# Tuning an antibody Fv against a tetratricopeptide repeat protein

The target, a tetratricopeptide repeat protein from Gammaproteobacteria: MSAPHLVVDKQAAEQGDSSAQNELGVRYADGEDVPQNDRIAAIWLRKAAEQGNPSAHLNLGGVYERGQGVPQDYKLAYVWYSIATANGTIFGKTSQDNVAKKLTPAELAAAQTLAAQYFEKYQPKQ

The starting Fv, with VH and VL each numbered sequentially: VH: EVKLLESGGGLVKPGGSLKLSCTASGITVSDYLMSWVRQIPEKRLEWVASIYDDGSTHYPDSVAGRFTISRDNVRNILYLQMSSLRSEDTALYYCARIEPLTYWGQGTLVTVSS VL: DIVMTQAAFSNPVTLGTSASISCRSTKSLSGFQEDKGLYWYLQKPGQSPQLLIYQLSKRASGVPNRFSSSGSGTDFTLRISRVEAEDVGVYYCAQGTLWPITFGGGTKLEIK

Predicted starting complex, target first:
Amino acid sequence: MSAPHLVVDKQAAEQGDSSAQNELGVRYADGEDVPQNDRIAAIWLRKAAEQGNPSAHLNLGGVYERGQGVPQDYKLAYVWYSIATANGTIFGKTSQDNVAKKLTPAELAAAQTLAAQYFEKYQPKQ
Amino acid sequence: EVKLLESGGGLVKPGGSLKLSCTASGITVSDYLMSWVRQIPEKRLEWVASIYDDGSTHYPDSVAGRFTISRDNVRNILYLQMSSLRSEDTALYYCARIEPLTYWGQGTLVTVSS
Amino acid sequence: DIVMTQAAFSNPVTLGTSASISCRSTKSLSGFQEDKGLYWYLQKPGQSPQLLIYQLSKRASGVPNRFSSSGSGTDFTLRISRVEAEDVGVYYCAQGTLWPITFGGGTKLEIK
């Protein structure tokens, strides 16, 4: 990646490149080369996740688990981690299992149902 | 100190089977994502199997259906059962824990030759 | 599958000078700080690979600070300042973000 990386990433992200959207979201979440901003991070990560980017599914799960730019929600964290795992992320499974432990049996069942619906909707482009 | 020691390599004919073992100390194999990685001498490293702490497994297409990773949690041993072996499976086979920190064994050589 | 690409040889370097080894991935490896799944390994002749760098930029225990790693997206660099004779070997990058785990082809560090 040549400099200036942020300007190029923002242009690609605005043009719909899901990898650039995920990268920009992570930069805002970490405050790397931009002032840290969880709300902006969540917006970009959601855009990438809706295009089926598996890394964005993992990252969005983390956003909900920690309440970063959105209200904390362990059910939605489980949902996005489940999709990330099903779409091939290596460490999504550990994260999915950890948040499952924070859910009641009824909440887990509801989250599993929603995960199946979102999995159908947010498939990665092959 | 983490130690991983592979054994069970050897010469085998195409179509044959071989079971590799990895004796672990300093870590509990059932607590981690454990893997087998192979290396053709002086060539590329290729991942060939992993098993999660809950027992679920992953394989690349090149060995899926022919290789099975398993473990004995009591004896702290990781296994790789290889069947339908081909000449391209000839390699040095490493037992490894990749995450969070990587530990490699010394490797055991498998040679598939007619 | 994410392909990790390295040149087979580095530019030869004089002892005591700096070397850089490049690695490219076919997909972005971006994640939260602790979830960046890029690794660097050194394999010295006759030895198993040894971990140098994990999580993109963290040095493994016992690795001197003259080794550093940087990069983002798809482009990654291992830098070795003040190259020593003991640094000779093959350097592999690897990604552990998406199944399957994949390794670069390795870059041999050459000393003039």

Every structure and binding effect here is computed, not measured.

## CDR-L1 and the target's helices

Does the mutant with S to A at VL position 30 and Q to P at VL position 33 gain or lose affinity relative to the start?

Prediction: It gains affinity and becomes the running best. VL A30 gives up serine's hydrogen bonds to target N22 and E23. VL P33 rests against target L58 and N59, where glutamine only grazed target D30, and the VL G31 backbone bonds to N59. The loop may sit better, but this pair alone cannot assign credit.

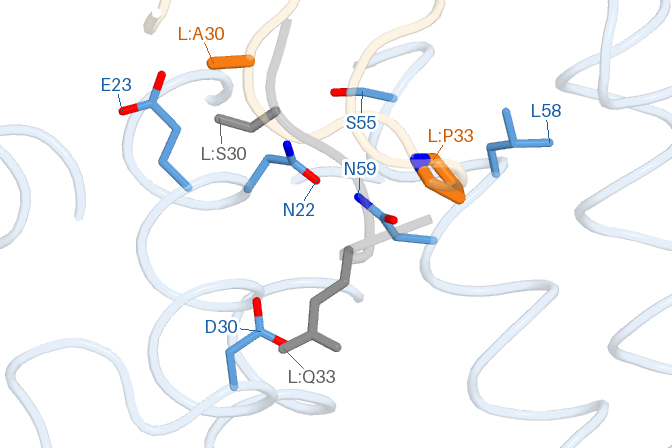
S to A at VL position 30 and Q to P at 33, with old side chains gray, new ones orange, and target residues including E23, L58 and N59 blue. Only one of the repeated predictions is pictured each time, with dashes for its possible hydrogen bonds; the text follows the consensus of the predictions, so the two can differ.

After E to Y at VL position 34, does the binder attach better?

Prediction: No, it attaches less well. The glutamate had no steady contact, and tyrosine only brushes target F91. Meanwhile, VL G31 loses its bond to target N59 and VL P33 leaves target L58, suggesting that the ring unsettles the loop.

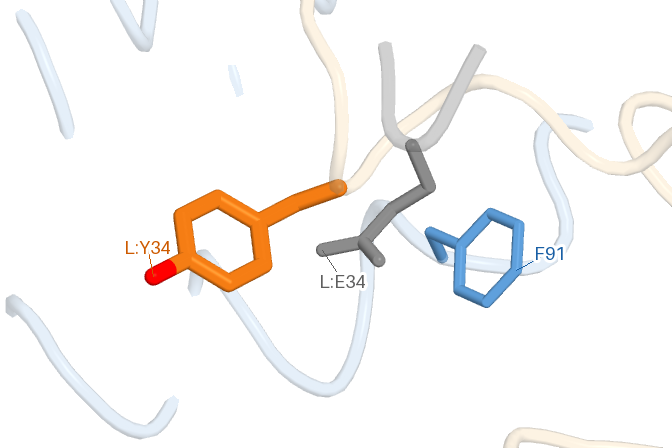
E to Y at VL position 34, with target F91.

Does pairing G to L at VL position 31 with P to K at VL position 33 improve or worsen binding?

Prediction: Neither; it looks neutral, so the running best stays. The pose shifts. VL L31 trades a backbone bond to target N59 for packing against S55 and L58, while VL K33 leaves L58 and N59 for target D30. Gains and losses may cancel.

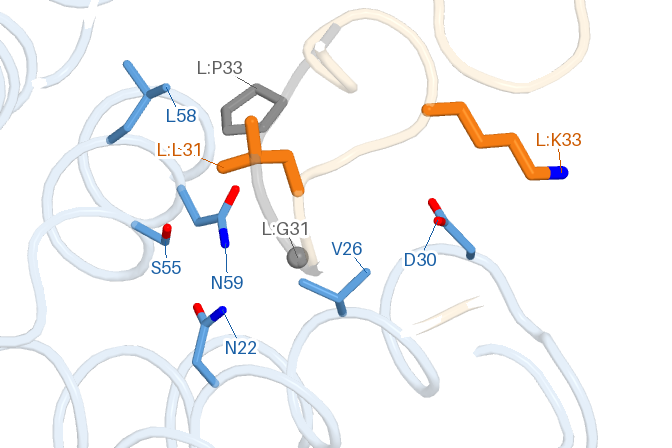
G to L at VL position 31 and P to K at 33, with target D30, S55, L58 and N59.

## CDR-H2 and VL position 30

Is the mutant with Y to E at VH position 52 a stronger binder?

Prediction: No, it is far weaker. Tyrosine hydrogen-bonds to the backbone of target I90 and lies against target K93. Glutamate loses the bond and hardly reaches K93, despite their opposite charges, and the pose shifts. Charge seems a poor substitute for the ring and its hydroxyl.

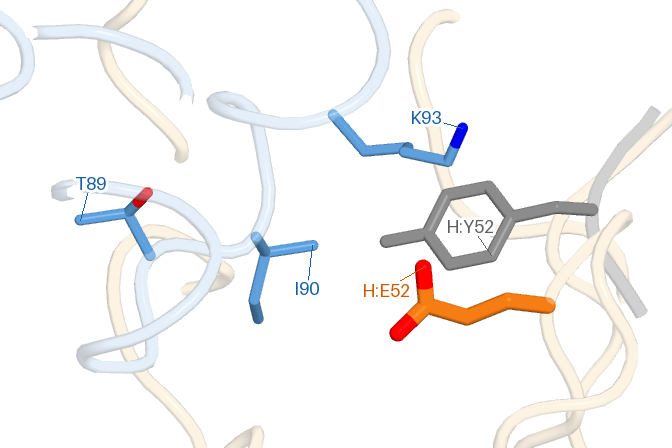
Y to E at VH position 52, with target I90 and K93.

Does A to S at VL position 30 outperform the running best?

Prediction: No, it underperforms. Serine restores the hydrogen bond to target E23, but VL P33 loses contact with target N59. This reversal suggests that alanine helped the first mutant, and that a hydrogen bond need not pay for itself.

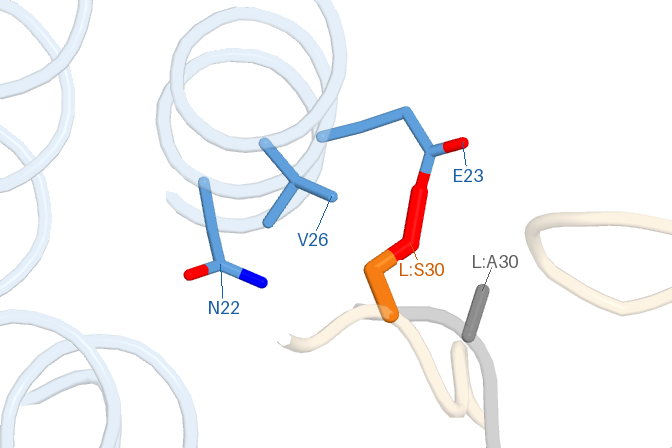
A to S at VL position 30, with target N22, E23 and V26.

Does D to E at VH position 54 gain or lose affinity?

Prediction: It loses affinity. Both acids form a salt bridge with target K93, and the longer glutamate also presses against it. The local contacts don't explain the drop, though distant CDR-L1 loses touch with target S55 and L58.

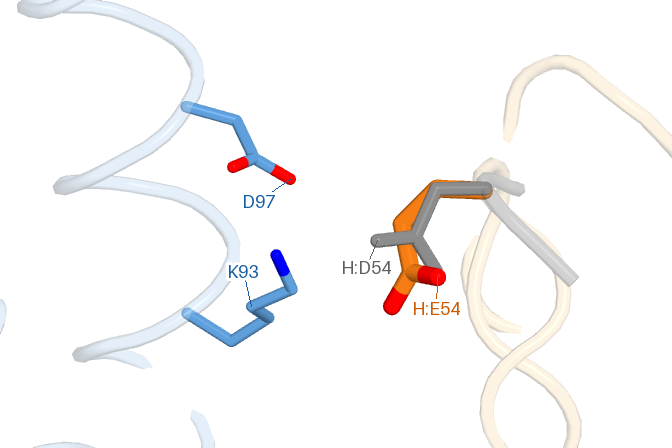
D to E at VH position 54, with target K93 and D97.

After Y to I at VH position 52 and D to G at VH position 54, does the binder attach better?

Prediction: No, it attaches less well. Isoleucine still touches target K93, but the bond to target I90 and the salt bridge both disappear. VH D53 gains a hydrogen bond to target T94 and escapes the like charge of D97, apparently too little compensation. Either mutation could be responsible.

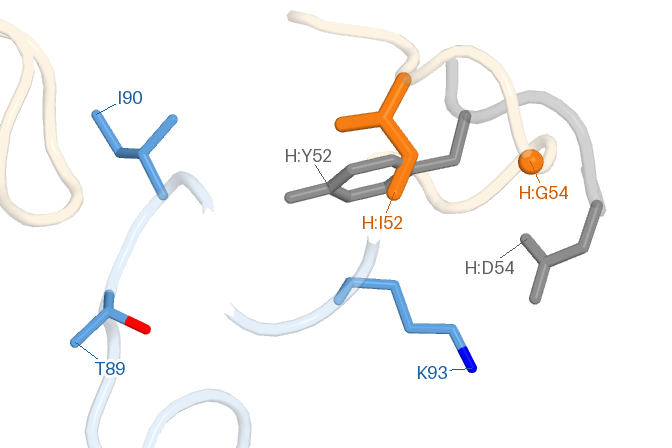
Y to I at VH position 52 and D to G at 54, with target I90 and K93.

## CDR-L1, with a return to CDR-H2

Does D to F at VL position 35 improve or worsen binding?

Prediction: It improves binding, and this mutant is the new running best. Aspartate had no lasting contact, whereas phenylalanine nestles against target L58, N59, Y81 and F91. This largely hydrophobic, aromatic patch plausibly suits a ring. The loop also exchanges some contacts, with VL S28 now bonding to target E23 and the VL A30 backbone to N22.

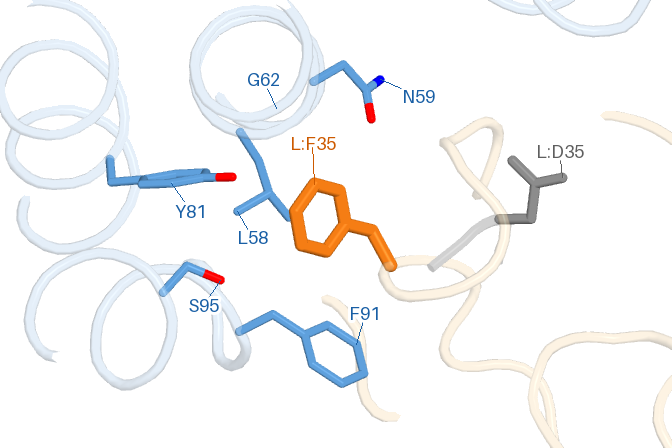
D to F at VL position 35, with target L58, N59, Y81 and F91, and the old binder overlaid on the new pose.

Is the mutant with F to I at VL position 35 a stronger binder?

Prediction: No, it is far weaker. Isoleucine makes no steady target contact, and the loop's bonds to target N22 and E23 vanish too. Hydrophobicity alone seems insufficient, perhaps because this shorter, branched side chain cannot reach the patch.

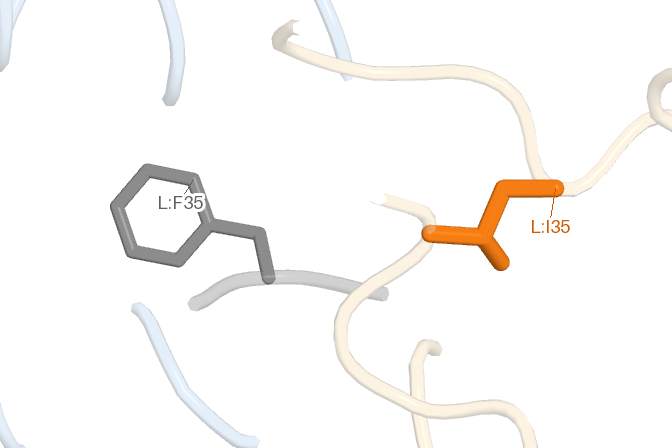
F to I at VL position 35, with the old binder overlaid on the new pose.

Does Y to L at VH position 52 outperform the running best?

Prediction: No, it underperforms. Leucine keeps the packing against target K93 but has no hydroxyl to offer the I90 backbone. Every replacement tried here loses that bond, which probably explains part of tyrosine's value.

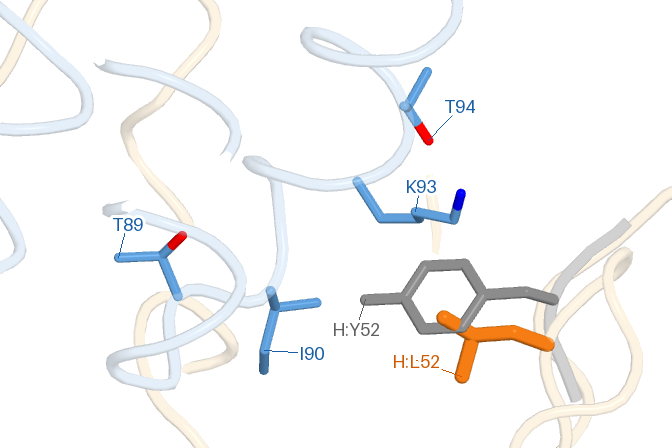
Y to L at VH position 52, with target I90 and K93.

Does S to G at VL position 28 gain or lose affinity?

Prediction: Neither, and serine stays. Glycine drops the hydrogen bond and packing with target E23, while the VL A30 backbone gains a bond to target N59. The E23 contact looks dispensable.

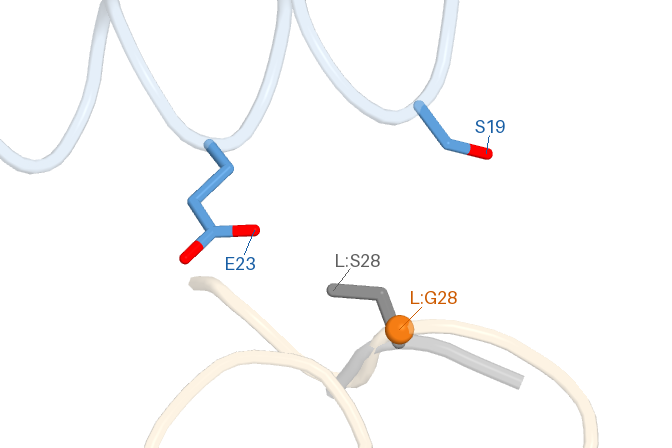
S to G at VL position 28, with target S19 and E23.

After F to L at VL position 35, does the binder attach better?

Prediction: No, it attaches less well. Leucine holds on to target L58 but loses N59, Y81 and F91. That partial fit may be why it suffers less than isoleucine did.

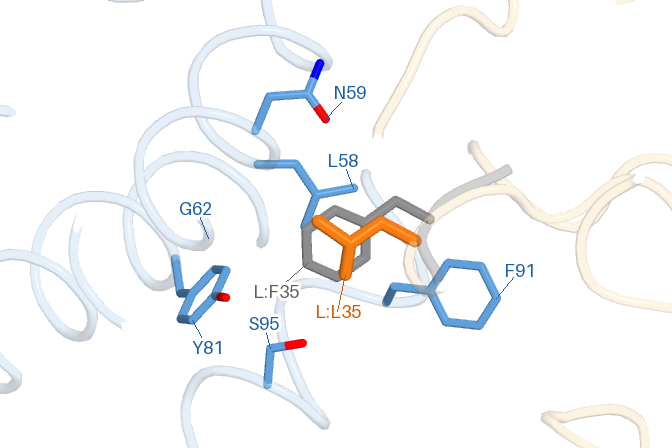
F to L at VL position 35, with target L58, N59, Y81 and F91.

## CDR-L3 and CDR-L1

Does G to A at VL position 96 improve or worsen binding?

Prediction: Neither, so glycine stays. Both residues merely skim target I90 and F91, and the added methyl finds no new contact.

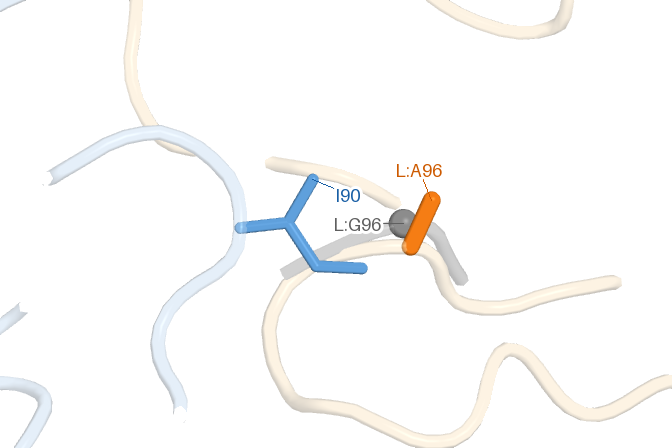
G to A at VL position 96, with target I90.

Is the mutant with G to E at VL position 31 and I to L at VL position 101 a stronger binder?

Prediction: No, it is weaker. VL E31 hydrogen-bonds to target S55, which improves on glycine's glancing contacts, and VL L101 meets target I90 just as isoleucine did. The contacts don't explain the loss, and neither mutation is tested alone.

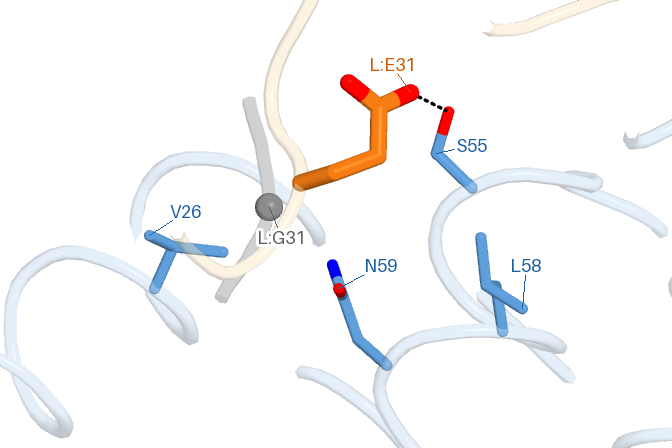
G to E at VL position 31, with target V26, S55, L58 and N59.

Does L to F at VL position 98 outperform the running best?

Prediction: No, they perform alike, and leucine stays. Either side chain leans on target T89, so the ring's extra bulk seems to buy nothing.

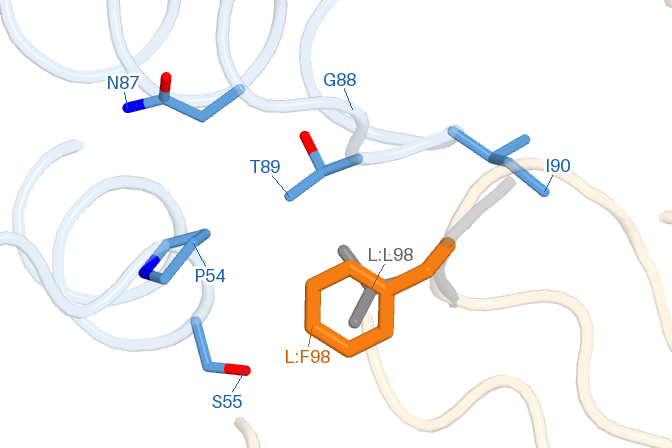
L to F at VL position 98, with target N87, G88, T89 and I90.

Does F to L at VL position 32 gain or lose affinity?

Prediction: It gains affinity and becomes the running best. Leucine keeps the backbone bond to target N59 and the packing against N59 and G62, but gives up A29, L45, V63 and R66. VL A30 now settles against target V26. The lost contacts make this gain hard to explain, though a smaller side chain may let the loop fit more comfortably.

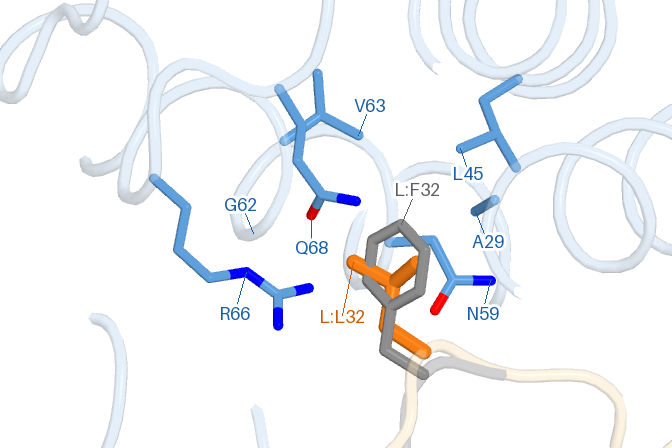
F to L at VL position 32, with target A29, N59, G62, V63 and R66.

After G to N at VL position 96, does the binder attach better?

Prediction: No, about as before, so glycine stays. Like alanine, asparagine only grazes target I90 and F91, and its amide finds no hydrogen-bond partner on the target.

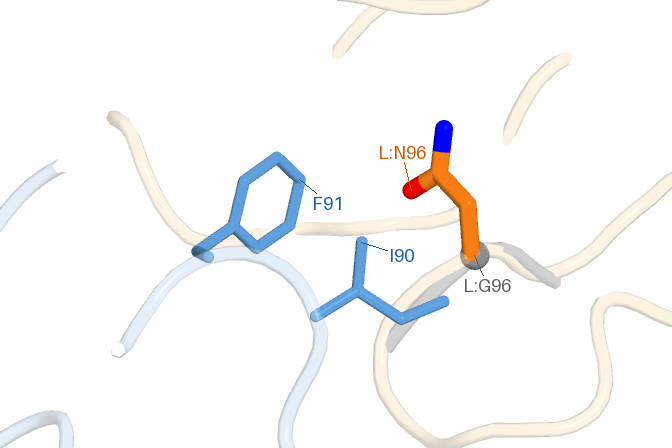
G to N at VL position 96, with target I90 and F91.

## What this target wants

The best design overall carries A30, L32, P33 and F35 in VL, with VH unchanged. It is predicted to bind far better than the start, with a confidently modelled interface.

Its sequence: VH: EVKLLESGGGLVKPGGSLKLSCTASGITVSDYLMSWVRQIPEKRLEWVASIYDDGSTHYPDSVAGRFTISRDNVRNILYLQMSSLRSEDTALYYCARIEPLTYWGQGTLVTVSS VL: DIVMTQAAFSNPVTLGTSASISCRSTKSLAGLPEFKGLYWYLQKPGQSPQLLIYQLSKRASGVPNRFSSSGSGTDFTLRISRVEAEDVGVYYCAQGTLWPITFGGGTKLEIK

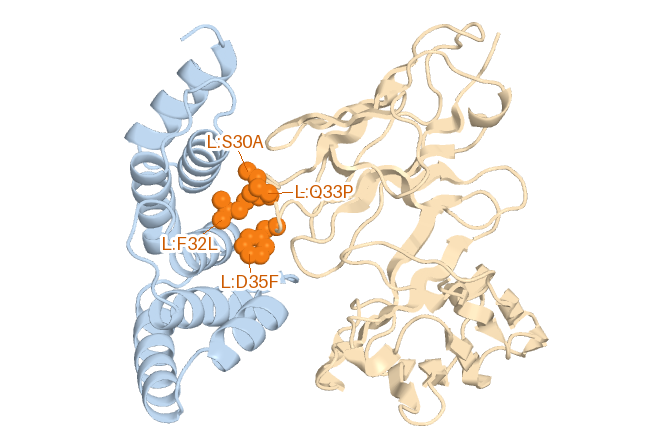
The final complex, with the target pale blue, the binder pale orange, and side chains that differ from the start as orange spheres.

In CDR-L1, the predictions favor an aromatic ring at VL position 35, against target L58, N59, Y81 and F91. They prefer alanine to serine at VL position 30 and leucine to phenylalanine at 32, where the backbones bond to target N22 and N59 respectively. VL P33 is retained, though never tested alone. In the final model, VL E34 and K36 add salt bridges to target R66 and D30.

In CDR-H2, they favor VH Y52, bonding to the target I90 backbone, and the short acid VH D54 beside target K93. CDR-L3 holds the target's G88 to I90 loop through backbone bonds from VL T97 and W99, with hydrophobic packing from L98, W99 and I101. VL positions 28, 96 and 98 tolerate the swaps tried.

The predictions argue against replacing VH Y52, lengthening VH D54, putting tyrosine at VL position 34, or trading the VL F35 ring for an aliphatic side chain.